Designing a nanobody against a DUF2703 domain-containing protein

The target was a DUF2703 domain-containing protein from the Terrabacteria group, possibly a single domain of a longer chain.

Target sequence: MEITFLYFEDCPSHEEALDRLREVLQEEGIESSIEMIRVETVEQAQDHCFVGSPTILVDGQDIISPSAGTRYGLACRVYALEDGRISPLPSREMIRRALRSALDHAHE

Its binding site joined two regions: a loop and helix between Asp10 and Arg20, and the loops and short strand between Ala75 and Leu89.

The binder was a 116-residue nanobody, which began as: QLQLVESGGGLVQAGGSLRLSCTASGSTYLMGWFRQGPGKEREFVAVIAVIDGTTYYVDSVKGRFTISRDNAKNTLYLQMNSLKSEDTAVYYCAAITPSDLDRMYWGKGTRVTVSS

The predicted pose of the binder on its target:
């Protein structure tokens, strides 16, 4: 399992999002390391298909599929939560579901 | 406690326009608009990230609604053009503060009625 955390320093939510990712990994008993990518330029954002900060990839797949037509760039990302709220952070359940889905594929 | 006060709701004919305003009493990280139509759950409409001005919209309002913010006045706007009867709802201002990213604050709402 490969876990990648992409962020843009100017969007401060990435610190709490990273803490949340680490907490969920520990809760799930997953000992994978996290590849940290600091996105600093528009070129880097294009190269990484970066839709905004923070972004979490599990086995190269975004934990929440971006909307069609979402542009790559240096932006603060917004997540639509299942309870109808909007958040600058992915929820623990979004993260947990993605990690568990990747574990299920590893057993196949 | 962050306070949010909306204004600008009213009755308008289909195809018309309205501009909603929301003034926040303190610092915000995200500000946005939600709406609740008759017999429906509250739904996301638009949000703006305060730091960089990045905006997101629900598909049904793209091209018709524009969210914006006046940083000096700490005021959020929603310009609603080409209004349809399905846009009839109570519109709520919502915000997240930098000090608590898990808590969403809500205004009392402003009513928008679009007549056919």
């Amino acid at each position: 399992m490969e876990i990648t955390f992409l962020y843009f320093e100017d969007c401060p939510s990435h610190e709490e999002a990273l803490d949340r990712l680490r907490e969920v990994l520990q809760e799930e008993g997953i000992e994978s390391s996290i590849e940290m990518i600091r996105v600093e330029t528009v070129e880097q954002a294009q190269d990484h298909c970066f839709v905004g900060s923070p972004t979490i990839l599990v086995d190269g797949q975004d934990i929440i599929s971006p909307s069609a037509g979402t542009r790559y760039g240096l932006a603060c990302r917004v997540y639509a939560l299942e309870d109808g709220r909007i958040s600058p952070l992915p929820s623990r359940e979004m993260i947990r579901r993605a990690l568990r889905s990747a574990l299920d594929h590893a057993h196949e | 406690q962050l306070q949010l006060v909306e204004s600008g709701g009213g009755l308008v004919q289909a195809g018309g326009s309205l501009r909603l305003s929301c003034t926040a009493s303190g610092s915000t990280y995200l500000m946005g608009w939600f709406r609740q139509g008759p017999g429906k759950e509250r739904e996301f409409v638009a949000v703006i990230a305060v730091i960089d001005g990045t905006t997101y919209y629900v598909d049904s309002v793209k091209g018709r609604f524009t969210i914006s913010r006046d940083n000096a006045k700490n005021t959020l706007y929603l310009q609603m053009n080409s209004l349809k009867s399905e846009d009839t709802a109570v519109y709520y201002c919502a915000a997240i503060t930098p000090s608590d990213l898990d808590r969403m604050y809500w205004g009392k709402g402003t009513r928008v009625t679009v007549s056919s």

Every outcome here came from scoring a computationally predicted structure, and neither structures nor outcomes were confirmed by experiment. Numbering is sequential along each chain and follows no antibody scheme. Each candidate made one replacement in the nanobody and was compared with the running best, initially the starting design.

The first candidate, Val47Ile, enlarged a side chain that lay against the target's Val78 and Ile86. It was predicted to bind worse. No reliable pose emerged, so the isoleucine's contacts were unknown, but this hydrophobic spot may have lacked room for even one more carbon.

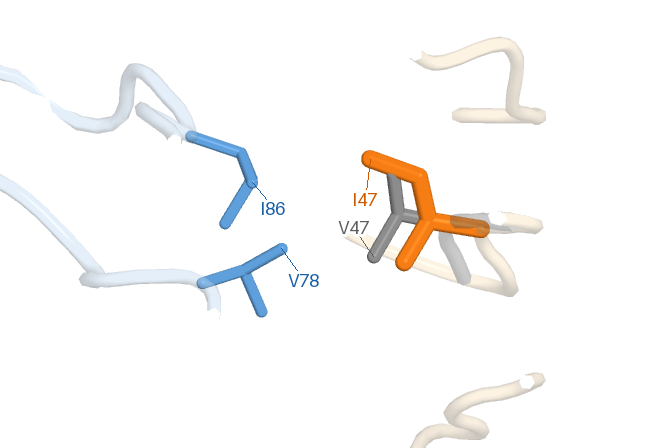
Val47Ile is shown beside target Val78 and Ile86, with the old side chain gray, the new one orange and target residues blue. Only one of the repeated predictions is pictured each time, with dashes for its possible hydrogen bonds; a bond that most other predictions lack is treated as absent in the text.

Ala49Asn put a polar amide in place of a methyl group that only grazed target Cys76. Predicted binding stayed about the same, and the replacement was not kept. Asparagine likewise just brushed Cys76, apparently finding no useful partner. Elsewhere, nanobody Leu30 gained contact with target Ile86, and nanobody Ile51 with target Cys76, without evident benefit.

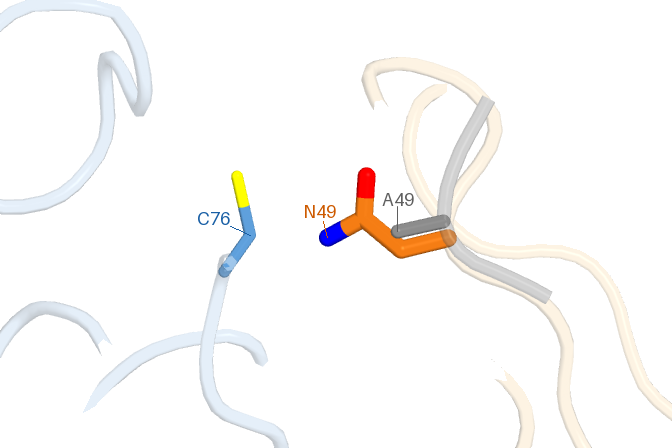
Ala49Asn is shown beside target Cys76.

Asp102Tyr removed a carboxylate that formed a salt bridge with target Arg20 while sitting near the like charge of Glu16. The aspartate also made a backbone hydrogen bond to target Arg85. This candidate was predicted to bind far worse and could not be placed with confidence. The salt bridge probably outweighed any repulsion from Glu16, although tyrosine's bulk could also have contributed to the loss.

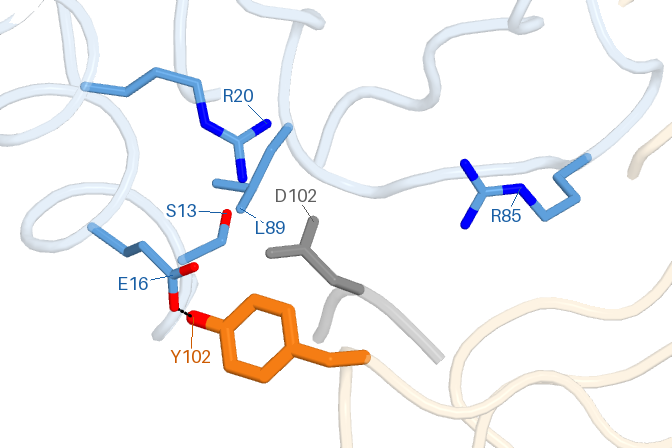
Asp102Tyr appears with target Glu16, Arg20 and Arg85.

Nanobody Asp52 rested against target Cys76 and hydrogen-bonded to its backbone. With Asp52Phe, the nanobody was predicted to bind about as well, and the running best stood. The ring lost the hydrogen bond but reached the target's Phe8, Asp10 and Cys11 as well as Cys76, while nanobody Tyr29 lost touch with target Ser13. Broader packing seemed to compensate roughly for what was given up.

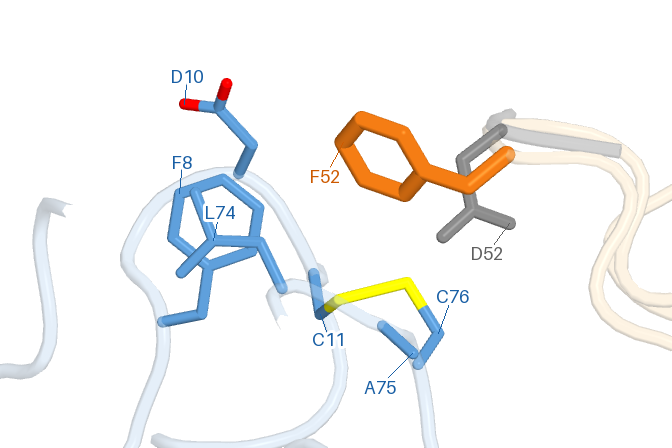
Asp52Phe is drawn among target Phe8, Asp10, Cys11 and Cys76.

Leu101Ser placed a small hydroxyl side chain where leucine had met the target's Ser13, Pro88 and Leu89. The prediction was for far worse binding, with no dependable pose to inspect. Leucine had spanned both regions of the site, and serine was probably too short and polar to do so.

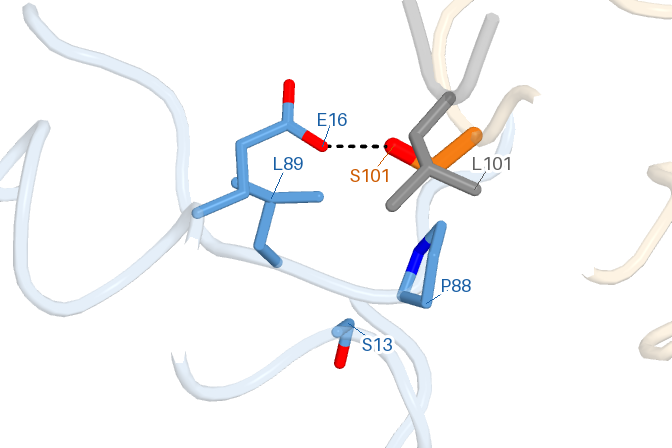
Leu101Ser is shown with target Ser13, Glu16, Pro88 and Leu89.

Tyr29Asp exchanged an aromatic ring, which leaned on target Pro12, Ser13 and Pro88, for a short acid. The candidate was predicted to bind worse, and its placement was uncertain. Aromatic faces often stack well against proline rings, so the loss of that packing was a plausible cause.

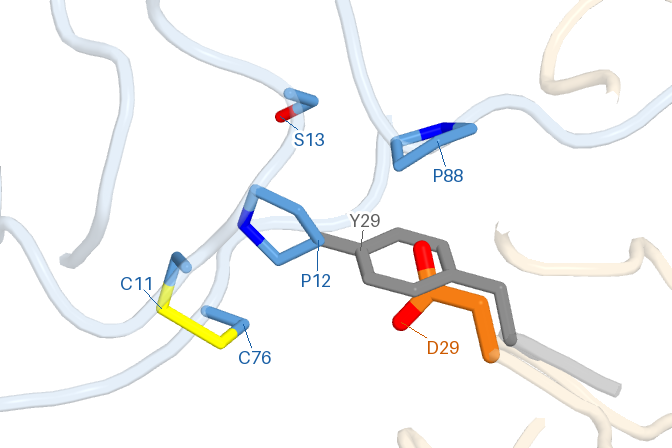
Tyr29Asp appears near target Pro12, Ser13 and Pro88.

Leu101Met revisited the leucine that touched target Ser13, Pro88 and Leu89. Predicted binding hardly changed, so leucine stayed. Methionine kept the contacts with Ser13 and Pro88 and traded Leu89 for the target's Pro12. Read alongside the serine result, this suggested that the position needed a sizeable nonpolar side chain but allowed some freedom of shape.

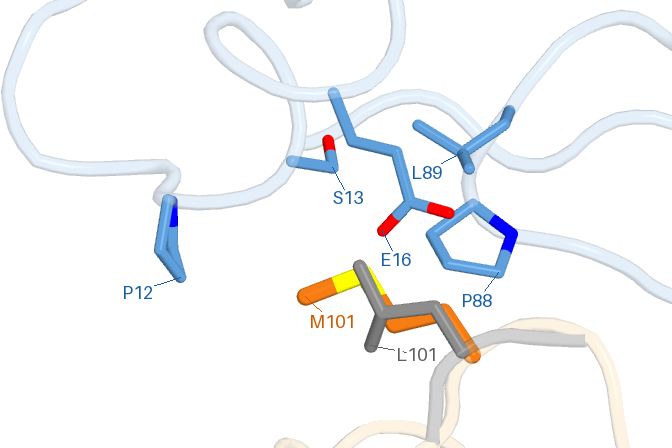
Leu101Met is drawn with target Pro12, Ser13, Pro88 and Leu89.

Tyr56Asn altered a residue with two roles, a hydrogen bond to the backbone of target Cys76 and packing against Val78. Worse binding was predicted, and the model gave no trustworthy arrangement of the complex. Asparagine can form hydrogen bonds too, but it probably lacked the reach and nonpolar surface to fill both roles.

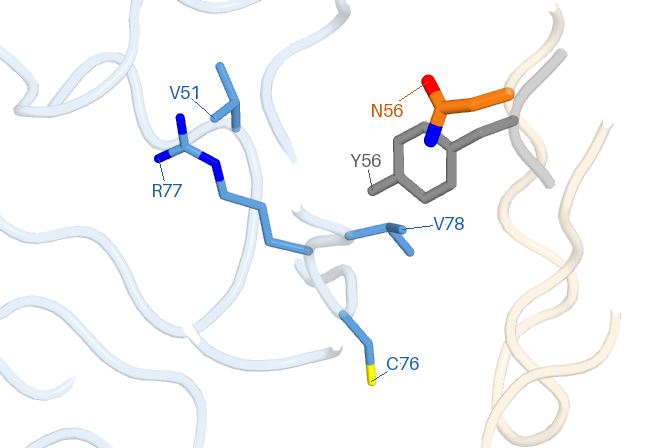
Tyr56Asn is shown beside target Cys76, Arg77 and Val78.

Tyr29Phe removed only the hydroxyl from the ring beside target Pro12, Ser13 and Pro88. This nanobody was predicted to bind worse and had no reliable pose. Since both aspartate and phenylalanine fell short, a ring alone was apparently insufficient. Tyrosine had shown no hydrogen bond to the target, so the contacts did not explain the hydroxyl's value.

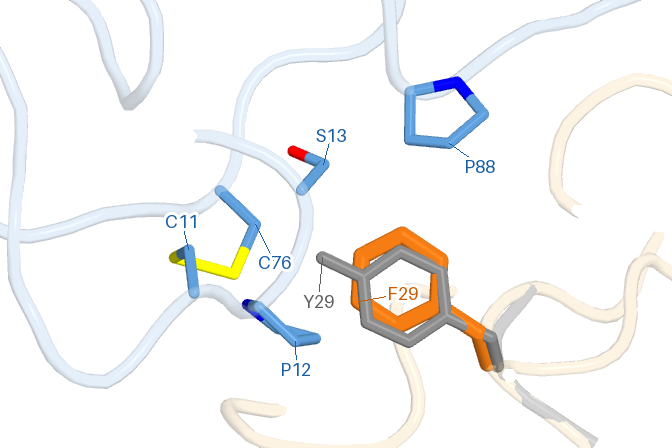
Tyr29Phe appears with target Pro12, Ser13 and Pro88.

Ile96Thr made a smaller, more polar residue of one that only skimmed target Ile86, Ser87 and Pro88. It was predicted to bind much as before and was set aside. Threonine brushed Ile86 alone. Nanobody Leu30 and Phe34 gained contacts with target Ile86 and Arg85, respectively, and nanobody Tyr29 lost target Ser13. The isoleucine's light contacts seemed to contribute little.

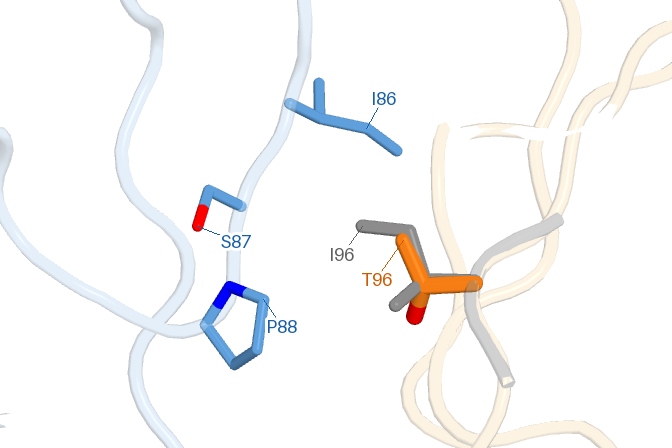
Ile96Thr is drawn near target Ile86, Ser87 and Pro88.

Ala49Phe introduced a large ring at the alanine that scarcely reached target Cys76. The candidate was predicted to bind far better and became the running best. Phenylalanine settled against the target's Cys76, Arg77, Val78 and Pro88, while nanobody Leu30 gave up target Ser87 and Pro88. The ring likely filled a largely nonpolar gap that both alanine and asparagine had left open. A faint contact can therefore mark room for a larger side chain.

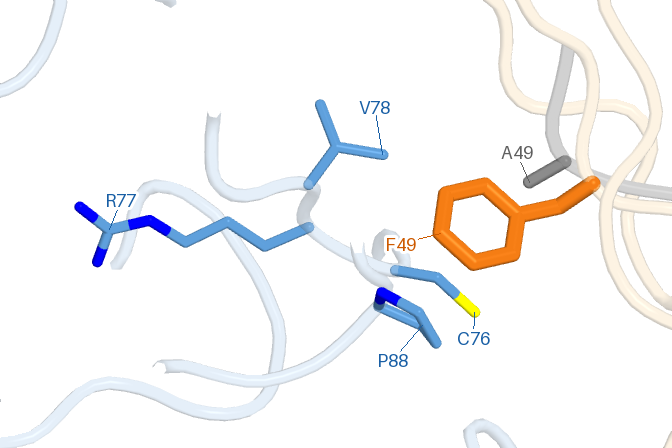
Ala49Phe is shown with target Cys76, Arg77, Val78 and Pro88.

With Phe49 carried forward, Met104Trp enlarged a residue lying against target Arg85 and Ile86. Predicted binding was essentially unchanged, and methionine was retained. Tryptophan touched Ile86 and hydrogen-bonded to its backbone, but no longer packed against Arg85, and nanobody Asp102 lost its backbone hydrogen bond to that arginine. The gains and losses appeared to cancel.

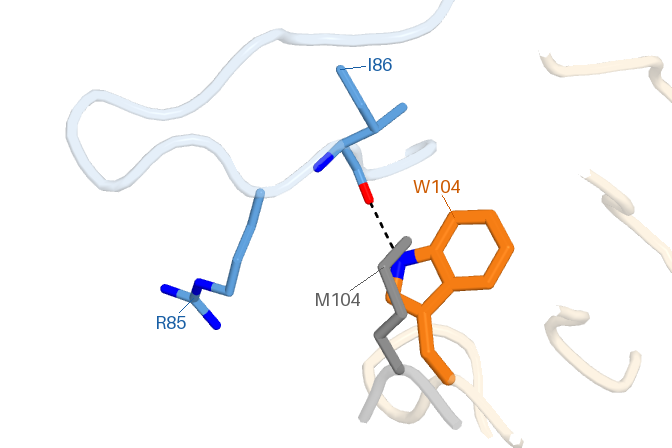
Met104Trp appears beside target Arg85 and Ile86.

Thr54His changed a residue that, in the running best, made only glancing contact with target Ala75 and Cys76. It was predicted to bind worse. Histidine actually packed more fully against Ala75, so the contacts offered no clear reason for the decline.

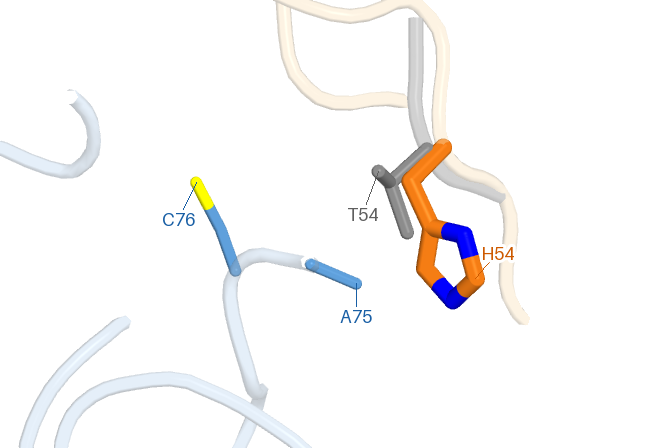
Thr54His is drawn beside target Ala75 and Cys76.

Pro98Leu replaced a proline in the nanobody's third binding loop that had no consistent contact with the target. Better binding was predicted, and this candidate, carrying both Phe49 and Leu98, became the running best. Leucine reached target Pro12. The added nonpolar contact was the likely reason, although releasing proline's constraint on the backbone may also have helped.

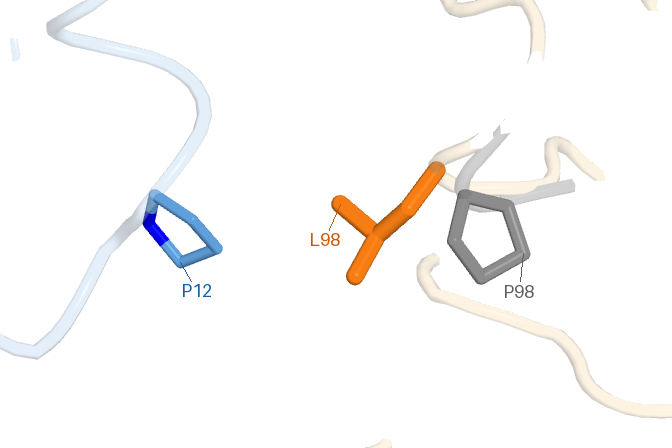
Pro98Leu is shown with target Pro12.

Ile96Glu brought a negative charge to the position that lightly touched target Ile86, Ser87 and Pro88. The nanobody was predicted to bind worse, so isoleucine remained. Glutamate grazed the same residues, none of which offered a positive charge. Because neutral threonine had been tolerated earlier, the cost probably came from partly shielding an unpaired charge from water.

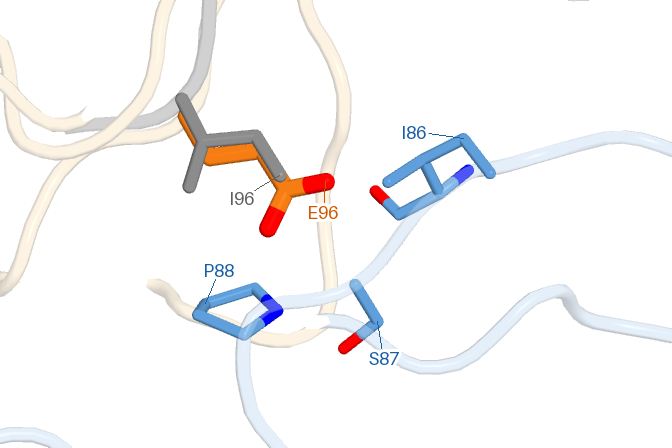
Ile96Glu appears near target Ile86, Ser87 and Pro88.

Phe49Met substituted a flexible chain for the ring that contacted target Cys76, Arg77, Val78 and Pro88. It was predicted to bind far worse, and phenylalanine was kept. Methionine held only Cys76 and Val78. Nanobody Leu30 lost target Val78 and nanobody Met104 lost target Arg85, although nanobody Asp52 regained its hydrogen bond to the Cys76 backbone. Together with alanine and asparagine, methionine suggested that this position needed the ring's broad, rigid shape as well as its hydrophobicity.

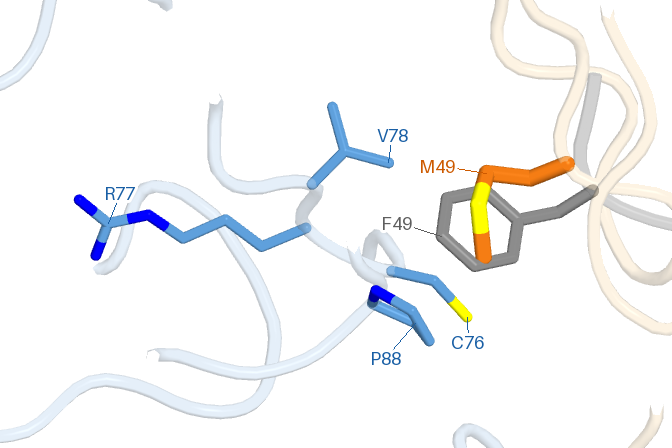
Phe49Met is drawn with target Cys76, Arg77, Val78 and Pro88.

The best design overall combined Ala49Phe and Pro98Leu. It was predicted to bind far better than the starting nanobody, and its interface was modelled with confidence.

Final sequence: QLQLVESGGGLVQAGGSLRLSCTASGSTYLMGWFRQGPGKEREFVAVIFVIDGTTYYVDSVKGRFTISRDNAKNTLYLQMNSLKSEDTAVYYCAAITLSDLDRMYWGKGTRVTVSS

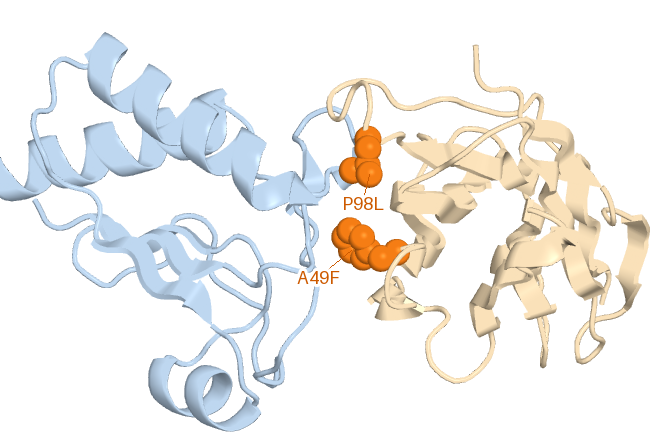
The whole final complex is shown with the target pale blue, the nanobody pale orange, and the side chains from Ala49Phe and Pro98Leu as orange spheres.

For this target, the predictions favored a closely fitted, mostly nonpolar surface. On the nanobody, that meant phenylalanine at 49 against target Cys76 to Val78 and Pro88, leucine at 98 against target Pro12, and leucine or methionine at 101 between the site's two regions. They also favored tyrosine at 29 beside the target's prolines, tyrosine at 56 for its packing and hydrogen bond, and aspartate at 102 paired with target Arg20. Nanobody Phe34, Phe44, Val47 and Met104 gathered around target Ile86, although the first two were never varied.

Nanobody positions 52 and 104 accepted aromatic replacements, and 96 accepted threonine, all without predicted gain. The changes to avoid, according to the predictions, were extra bulk at 47, histidine at 54, a negative charge at 96, a small polar residue at 56 or 101, and the loss of tyrosine at 29, the ring at 49 or the acid at 102.